Engineer: The target is a VapC toxin family PIN domain ribonuclease from a Candidatus Verstraetearchaeota archaeon.

Target sequence: MRRVVVDSSVIVKWAIPEDFSENAVKILRDMGLGVVSLYAPTLALSEVSNVLWKYVLKGFLTSDQAKKAIDLISSIDVSYVKEDWRQLEDALAIALDESISVYDALYVVLAKELNAELVTADEKLYQYAKKRVNAFFISSYR

Starting minibinder: MLTREEKAERDERILALHEFKLEILFRWFEEKARAGDDDDDDELEDLQREILEVWIEYVAVRREARRQ

A model of the two together, with the target as the first chain:
């Protein structure tokens, strides 16, 4: 069974009709068939919630829709991994070296530790991550 | 390996996600069509196409779920 780390850009697309929503659904179908197991750092919970909040502010979602989206997403069987200080030290080193956020670097650290693929719809994260881990932009998810 | 019950619950969640996406898309379409903005027809056509795509995915998921 393949291990796949997903970020908030992928997770949101399971509930919200955005570009690459079909590709995100394929990941979810593969999990449901037992082909992959899904992981994310606990940071992703906050990031998803913040994206939904912005969508309400922009009028794309109502408050009730944002709450329903969280309920639906929370029911999906993703293993949320709590970071520790050793992982954060590694993430900080990457962030300083590559001029990316510690938050983005955490996804790379988790993927390395799990021997997992990293799938993202964030082009900037993808361009960095592909140098360090087995990373795919969401349109290339197989 | 998932049990039969776990697979059924998983399938139900996936179907609910697709239903929710359709709910959002129909709201966007109705709001755009009603607003009387001098919207171009292109945006309404884009929404119709996305509705169709999500519906096709929904049907495919439902068909696979029934085969288990």

Analyst: All structures and outcomes here are computed predictions, not measurements.

Engineer: The first round is R10Q/L17E/L25F/R27I. On the target, Arg10 hydrogen-bonds to the Gly32 backbone, Leu17 nestles against Trp14, Ala15, Leu72 and Ile76, Leu25 meets Pro17, and Arg27 bonds to Gln65 and the Phe60 backbone. True or false: predicted binding weakens.

Analyst: True, and greatly, with no reliable pose emerging. Pushing glutamate into a hydrophobic patch is a plausible cause, though the mutations can't be judged separately.

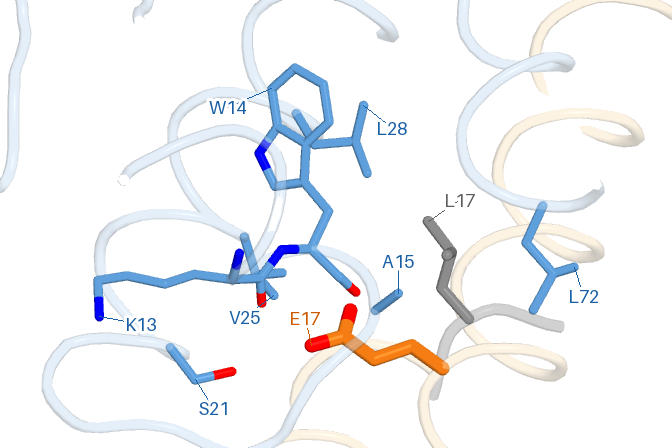
L17E laid onto the parent's pose near target Trp14, Ala15 and Leu72, with the old side chain gray, the new one orange and target residues blue. Here and below, any dashes link polar atoms that lie close in one sampled model; the text follows the consensus of the predictions, so the two can differ.

Engineer: In E23R, the outgoing glutamate forms a salt bridge with target Lys68. What is the expected outcome against the parent sequence?

Analyst: Likely comparable, so the parent stays. Arg23 finds no lasting partner, while binder Arg10 gains contacts with target Met31 and Asp77. The salt bridge seems dispensable, or those gains offset it.

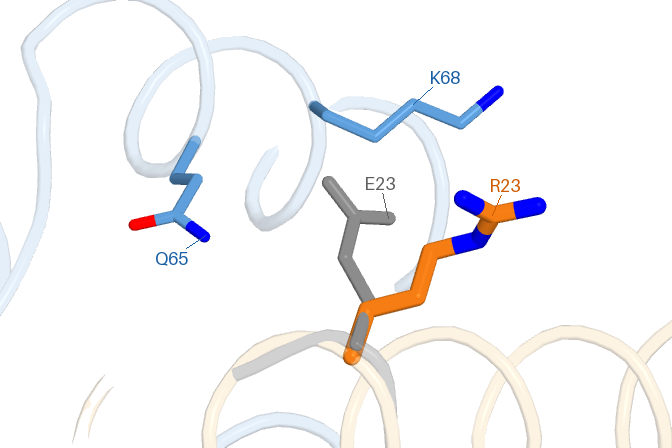
E23R with target Gln65 and Lys68.

Engineer: Take A16Y/L25I. Ala16 grazes target Leu72, and Leu25 rests on target Pro17. If built, would this beat the parent?

Analyst: Probably not; it is predicted to fall far short, with no dependable placement. Tyrosine may be too bulky, or isoleucine's branching may fit the proline poorly.

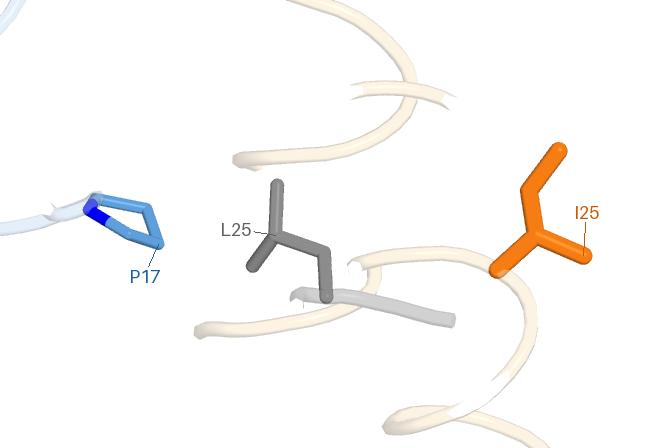
L25I laid onto the parent's pose beside target Pro17.

Engineer: E57Q changes a glutamate on the binder's second helix that lies against target Glu22. True or false: modelled binding gets weaker.

Analyst: False, it strengthens, and this becomes the parent sequence. Gln57 keeps the contact, and binder Lys21 gains a salt bridge to that same Glu22. The amide probably relieves repulsion between neighboring acids while filling the same space.

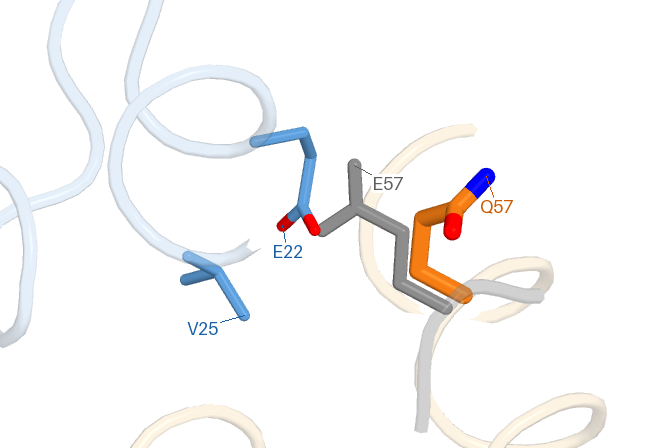
E57Q with target Glu22 and Val25.

Engineer: Next is R13S/I14V/K21A/E50D. On the target, Arg13 bonds to the Ser75 backbone, Ile14 leans on Arg29, and Glu50 brushes Pro17. Lys21 lies along Ala15 through Pro17 and binds Ser21 and Glu22. What is the forecast?

Analyst: Likely much impaired, without a credible pose. Every side chain gets shorter, so packing and hydrogen bonds may vanish together.

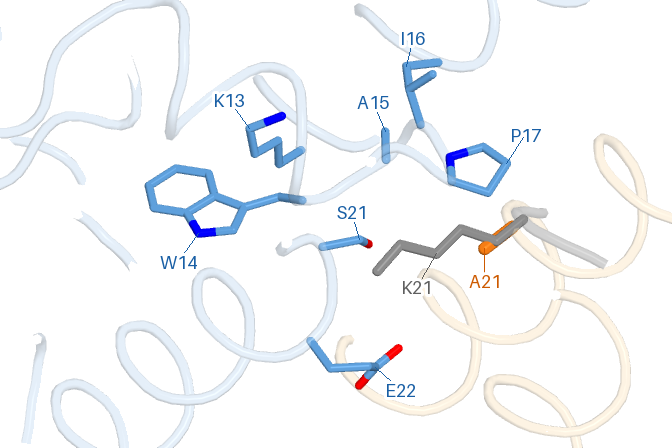
K21A laid onto the parent's pose among target Ala15, Ile16, Pro17, Ser21 and Glu22.

Engineer: For L2P/R13K, Leu2 sits in a loop against target Gly32, while Arg13 bonds to target Ser75 and touches Ile76 beside it. Would this outdo the parent?

Analyst: Most likely yes, and both mutations carry forward. Lys13 preserves the backbone bond to target Ser75 but leaves the neighboring Ile76, and Pro2 only skims target Gly32. The contacts don't explain the predicted gain.

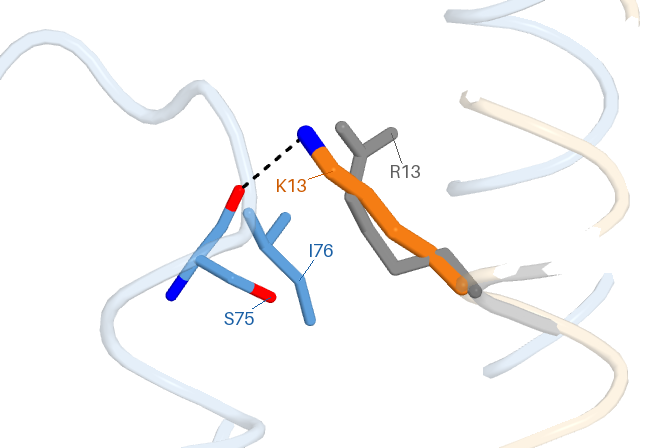
R13K with target Ser75 and Ile76.

Engineer: Now K21Q. On the target, Lys21 bonds to Ser21 and the Trp14 backbone, covers Ala15 and Pro17, and pairs with Glu22. True or false: predicted affinity drops.

Analyst: False; it barely shifts, and the parent stands. Gln21 retains those hydrogen bonds and the proline contact, though target Glu22 loses both the salt bridge and a bond from binder His18. Hydrogen bonding may matter more here than charge.

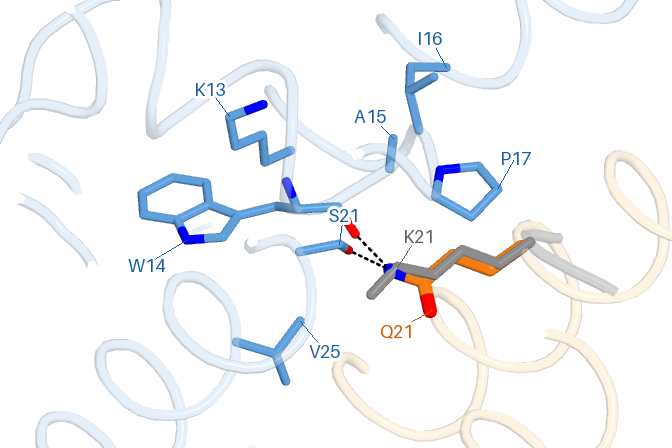
K21Q with target Trp14, Ala15, Pro17 and Ser21.

Engineer: I14T replaces the isoleucine lying against target Arg29. Give me the expected result.

Analyst: Likely impaired, so Ile14 stays. Thr14 loses that contact and only just reaches target Val25. A smaller, polar residue presumably covers the arginine's hydrocarbon stem less well.

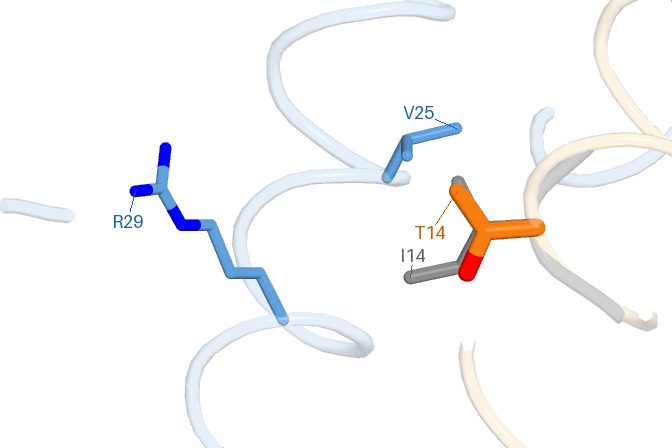
I14T with target Val25 and Arg29.

Engineer: With F20L, the original ring contacts target Ala15, Gln65, Lys68, Ala69 and Leu72. Would leucine bind better?

Analyst: Probably not; they are predicted to be even, and the parent is kept. Leu20 gives up only target Ala15, while binder Ala16 and Ile24 settle against target Leu72 and Gln65, respectively. Aromaticity appears unnecessary.

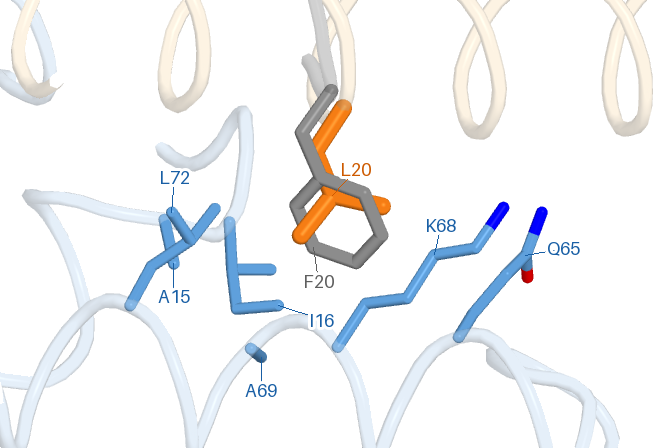
F20L with target Ala15, Gln65, Lys68, Ala69 and Leu72.

Engineer: Consider I14L/H18K/F20S/L25V. On the target, Ile14 meets Arg29, His18 bonds to Glu22 and touches Val25, Phe20 fills the patch around Ala69, and Leu25 meets Pro17. True or false: computed binding declines.

Analyst: True, steeply, and no trustworthy pose remains. Serine would leave the patch under binder position 20 largely uncovered, although any of the other mutations could contribute.

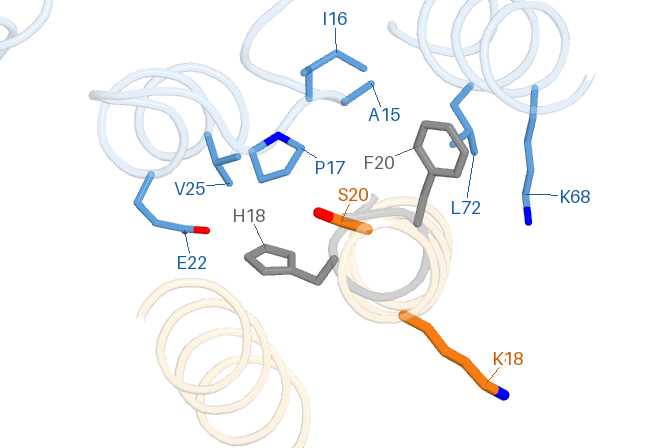
F20S and H18K laid onto the parent's pose near target Ala15, Glu22, Val25, Lys68 and Leu72.

Engineer: And F20A alone, replacing that ring against target Lys68, Ala69 and Leu72? What do you expect?

Analyst: Likely far worse, with no convincing bound arrangement. Since leucine is tolerated and alanine isn't, this position seems to need substantial hydrophobic bulk.

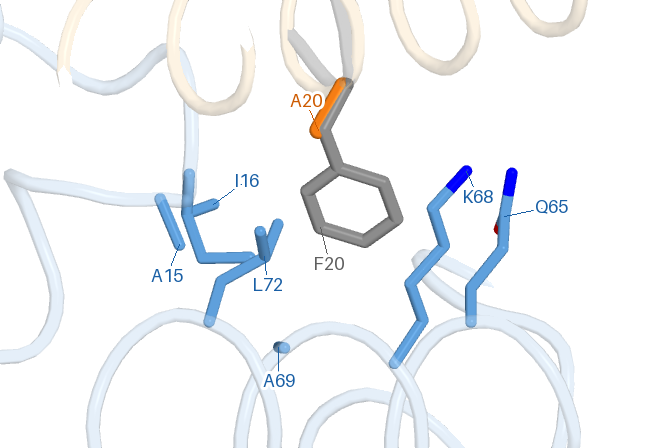
F20A laid onto the parent's pose near target Ala15, Lys68, Ala69 and Leu72.

Engineer: L25W changes the leucine on target Pro17. Would that variant come out ahead?

Analyst: Probably not; it is predicted to trail badly. Trp25 still touches the proline, and binder Ile24 gains target Phe60. But binder His18 and Lys21 lose their bonds to target Glu22, and binder Lys13 no longer packs against target Ser75. The large ring may nudge the helix out of place.

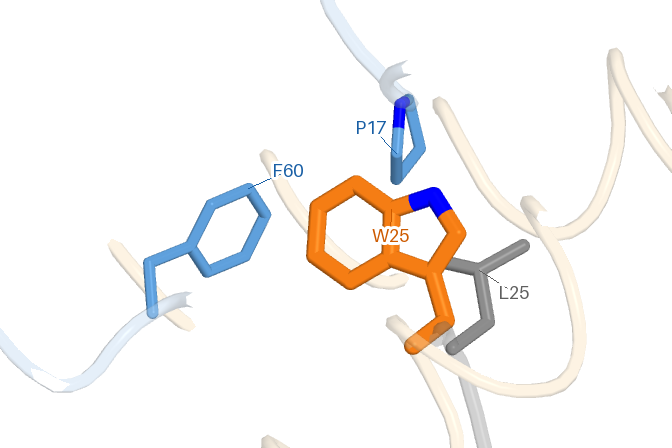
L25W with target Pro17 and Phe60.

Engineer: Then A16K/H18L/F20L/K21Q. On the target, Ala16 grazes Leu72, His18 contacts Glu22 and Val25, Phe20 covers the Ala69 patch, and Lys21 binds Trp14, Ser21 and Glu22. True or false: the prediction is weaker binding.

Analyst: False, it is stronger, giving a new parent sequence. On the target, Lys16 now lies against Leu72, Leu18 against Val25, and Leu20 against Lys68, Ala69 and Leu72. Gln21 bonds to the backbone of target Lys13 and Trp14. Binder Arg10 gains a salt bridge with target Asp77, while binder Arg27 loses its bond to target Gln65.

F20L and K21Q are each neutral alone, so the benefit may come from nonpolar packing at binder positions 16 and 18, or from the combination.

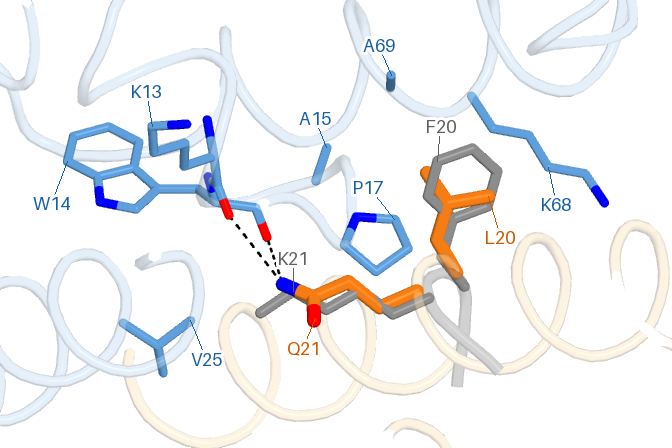
K21Q and F20L with target Lys13, Trp14, Pro17, Lys68 and Ala69.

Engineer: Here is K7A/K13Y/I14P/L20I. On the target, Lys7 skims Gly32 and Leu33, Lys13 bonds to Ser75, Ile14 touches Leu28 and Arg29, and Leu20 occupies the Ala69 patch. What is the expected effect?

Analyst: Likely severely impaired, with no reliable pose. Proline breaks a helix's backbone hydrogen bonding, making I14P a natural suspect, but it isn't tested alone.

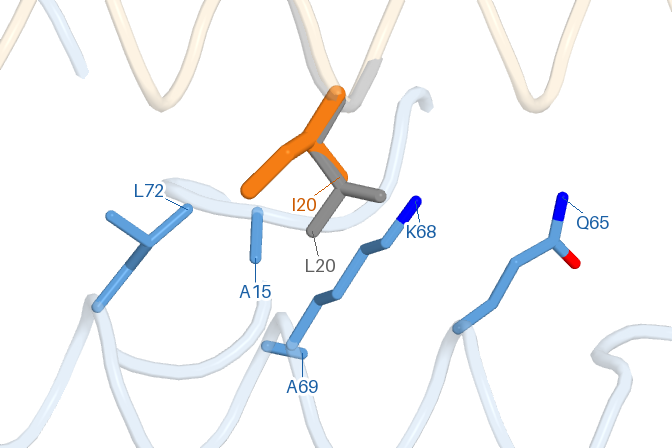
L20I laid onto the parent's pose near target Lys68, Ala69 and Leu72.

Engineer: D11L replaces an aspartate with no stable target contact. Would it surpass the parent?

Analyst: Most likely yes, and it is adopted. Leu11 lightly touches target Leu33, which gains binder Glu64 as a neighbor and loses binder Pro2. Binder Lys13 slips off target Ile76. Nonpolar surroundings may suit that target leucine, though so faint a contact only partly explains the predicted gain.

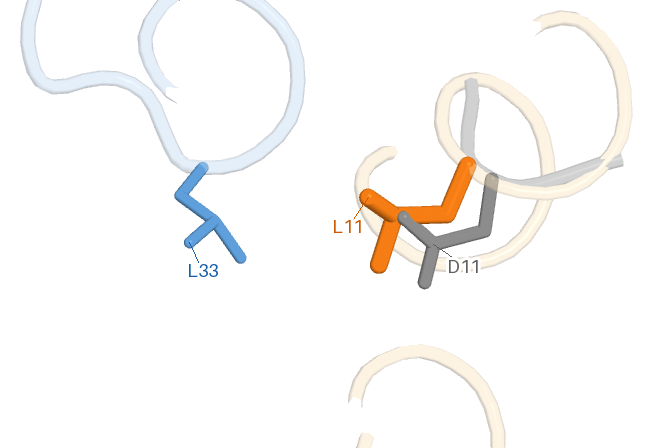
D11L with target Leu33.

Engineer: Take L18N/L20V/L25F/E53H. Those leucines meet target Val25, the Ala69 patch and Pro17, respectively, and Glu53 sits near the like-charged target Glu22. True or false: modelled affinity falls.

Analyst: True, sharply, leaving no credible pose. Making one packing leucine polar, another smaller and another larger probably spoils the fit, masking any effect of removing the acid.

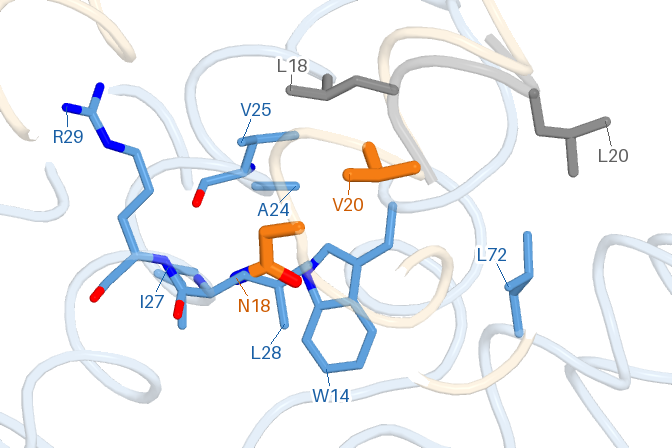
L20V and L18N laid onto the parent's pose near target Val25, Leu28 and Leu72.

Engineer: E31D alters a glutamate that has no lasting partner on the target. What is the prediction?

Analyst: Likely comparable, so the parent is retained. Asp31 makes no steady contact either, as expected from shortening an acid outside the interface.

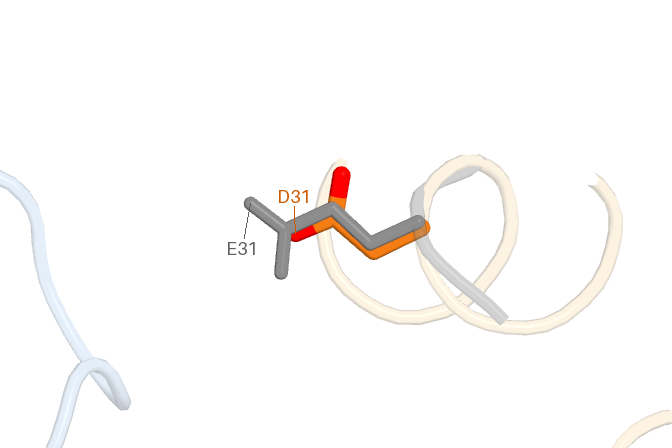
E31D, with no target residue close enough to draw.

Engineer: In W28R/E53N, Trp28 lies on target Pro17 and bonds to the target's Phe60 backbone, while Glu53 is near target Glu22. Would this bind better than the parent?

Analyst: Probably not; they are predicted to be level, so neither mutation is kept. Arg28 bonds to the backbone of target Pro17, and Asn53 to target Glu22. However, binder Glu23 and Arg27 lose their bonds to target Gln65 and Phe60, respectively. Gains and losses may cancel.

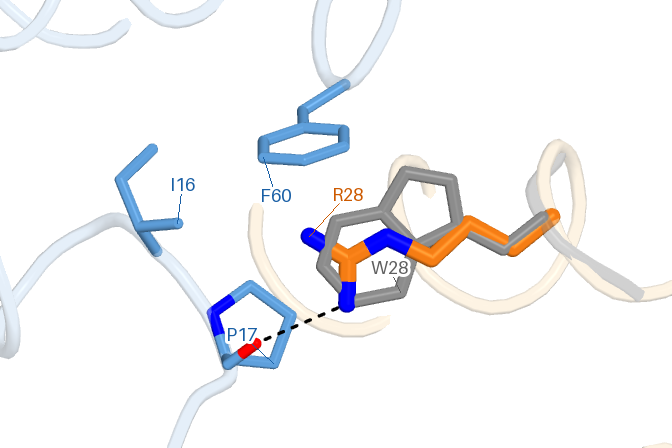
W28R with target Ile16, Pro17 and Phe60.

Engineer: Which design is best overall?

Analyst: The one carrying L2P/D11L/R13K/A16K/H18L/F20L/K21Q/E57Q. It has a confidently modelled interface and is predicted to bind far better than the start.

Its sequence is: MPTREEKAERLEKILKLLELQLEILFRWFEEKARAGDDDDDDELEDLQREILEVWIQYVAVRREARRQ

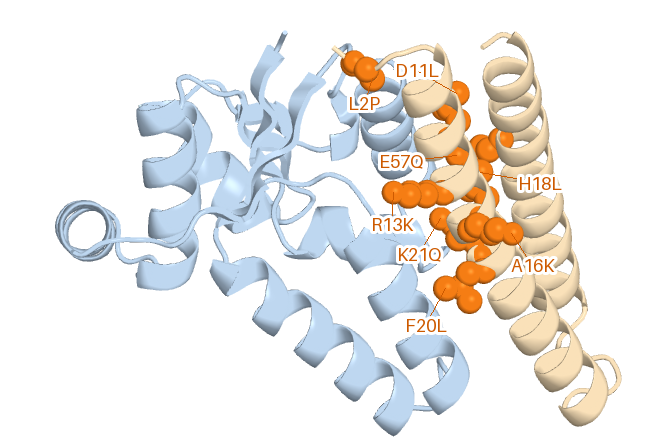
The whole final complex, with the target pale blue, the binder pale orange and side chains that differ from the start as orange spheres.

Engineer: What does this target want from a binder?

Analyst: The predictions favor a helix with a well-fitted hydrophobic face. On the binder, that means isoleucine at 14 against target Leu28 and Arg29, leucine or phenylalanine at 20 against target Ala69 and Leu72, and leucine at 25 on target Pro17. Binder Leu17, Leu18 and Ile24 extend that face, though none is tested alone, and leucine is preferred to aspartate at 11.

Polar binder residues hold the target's backbone: Arg10 at Met31, Lys13 at Ser75, glutamine or lysine at 21 at Trp14, and Arg27 and Trp28 at Phe60. Near target Glu22, neutral glutamine is favored over glutamate at binder position 57, while the salt bridges from binder positions 21 and 23 appear optional.

The predictions argue against a tiny side chain at binder position 20, a small polar one at 14, or tryptophan at 25. Charge at 17 and proline within the helix also look risky, though that evidence comes only from combined mutations.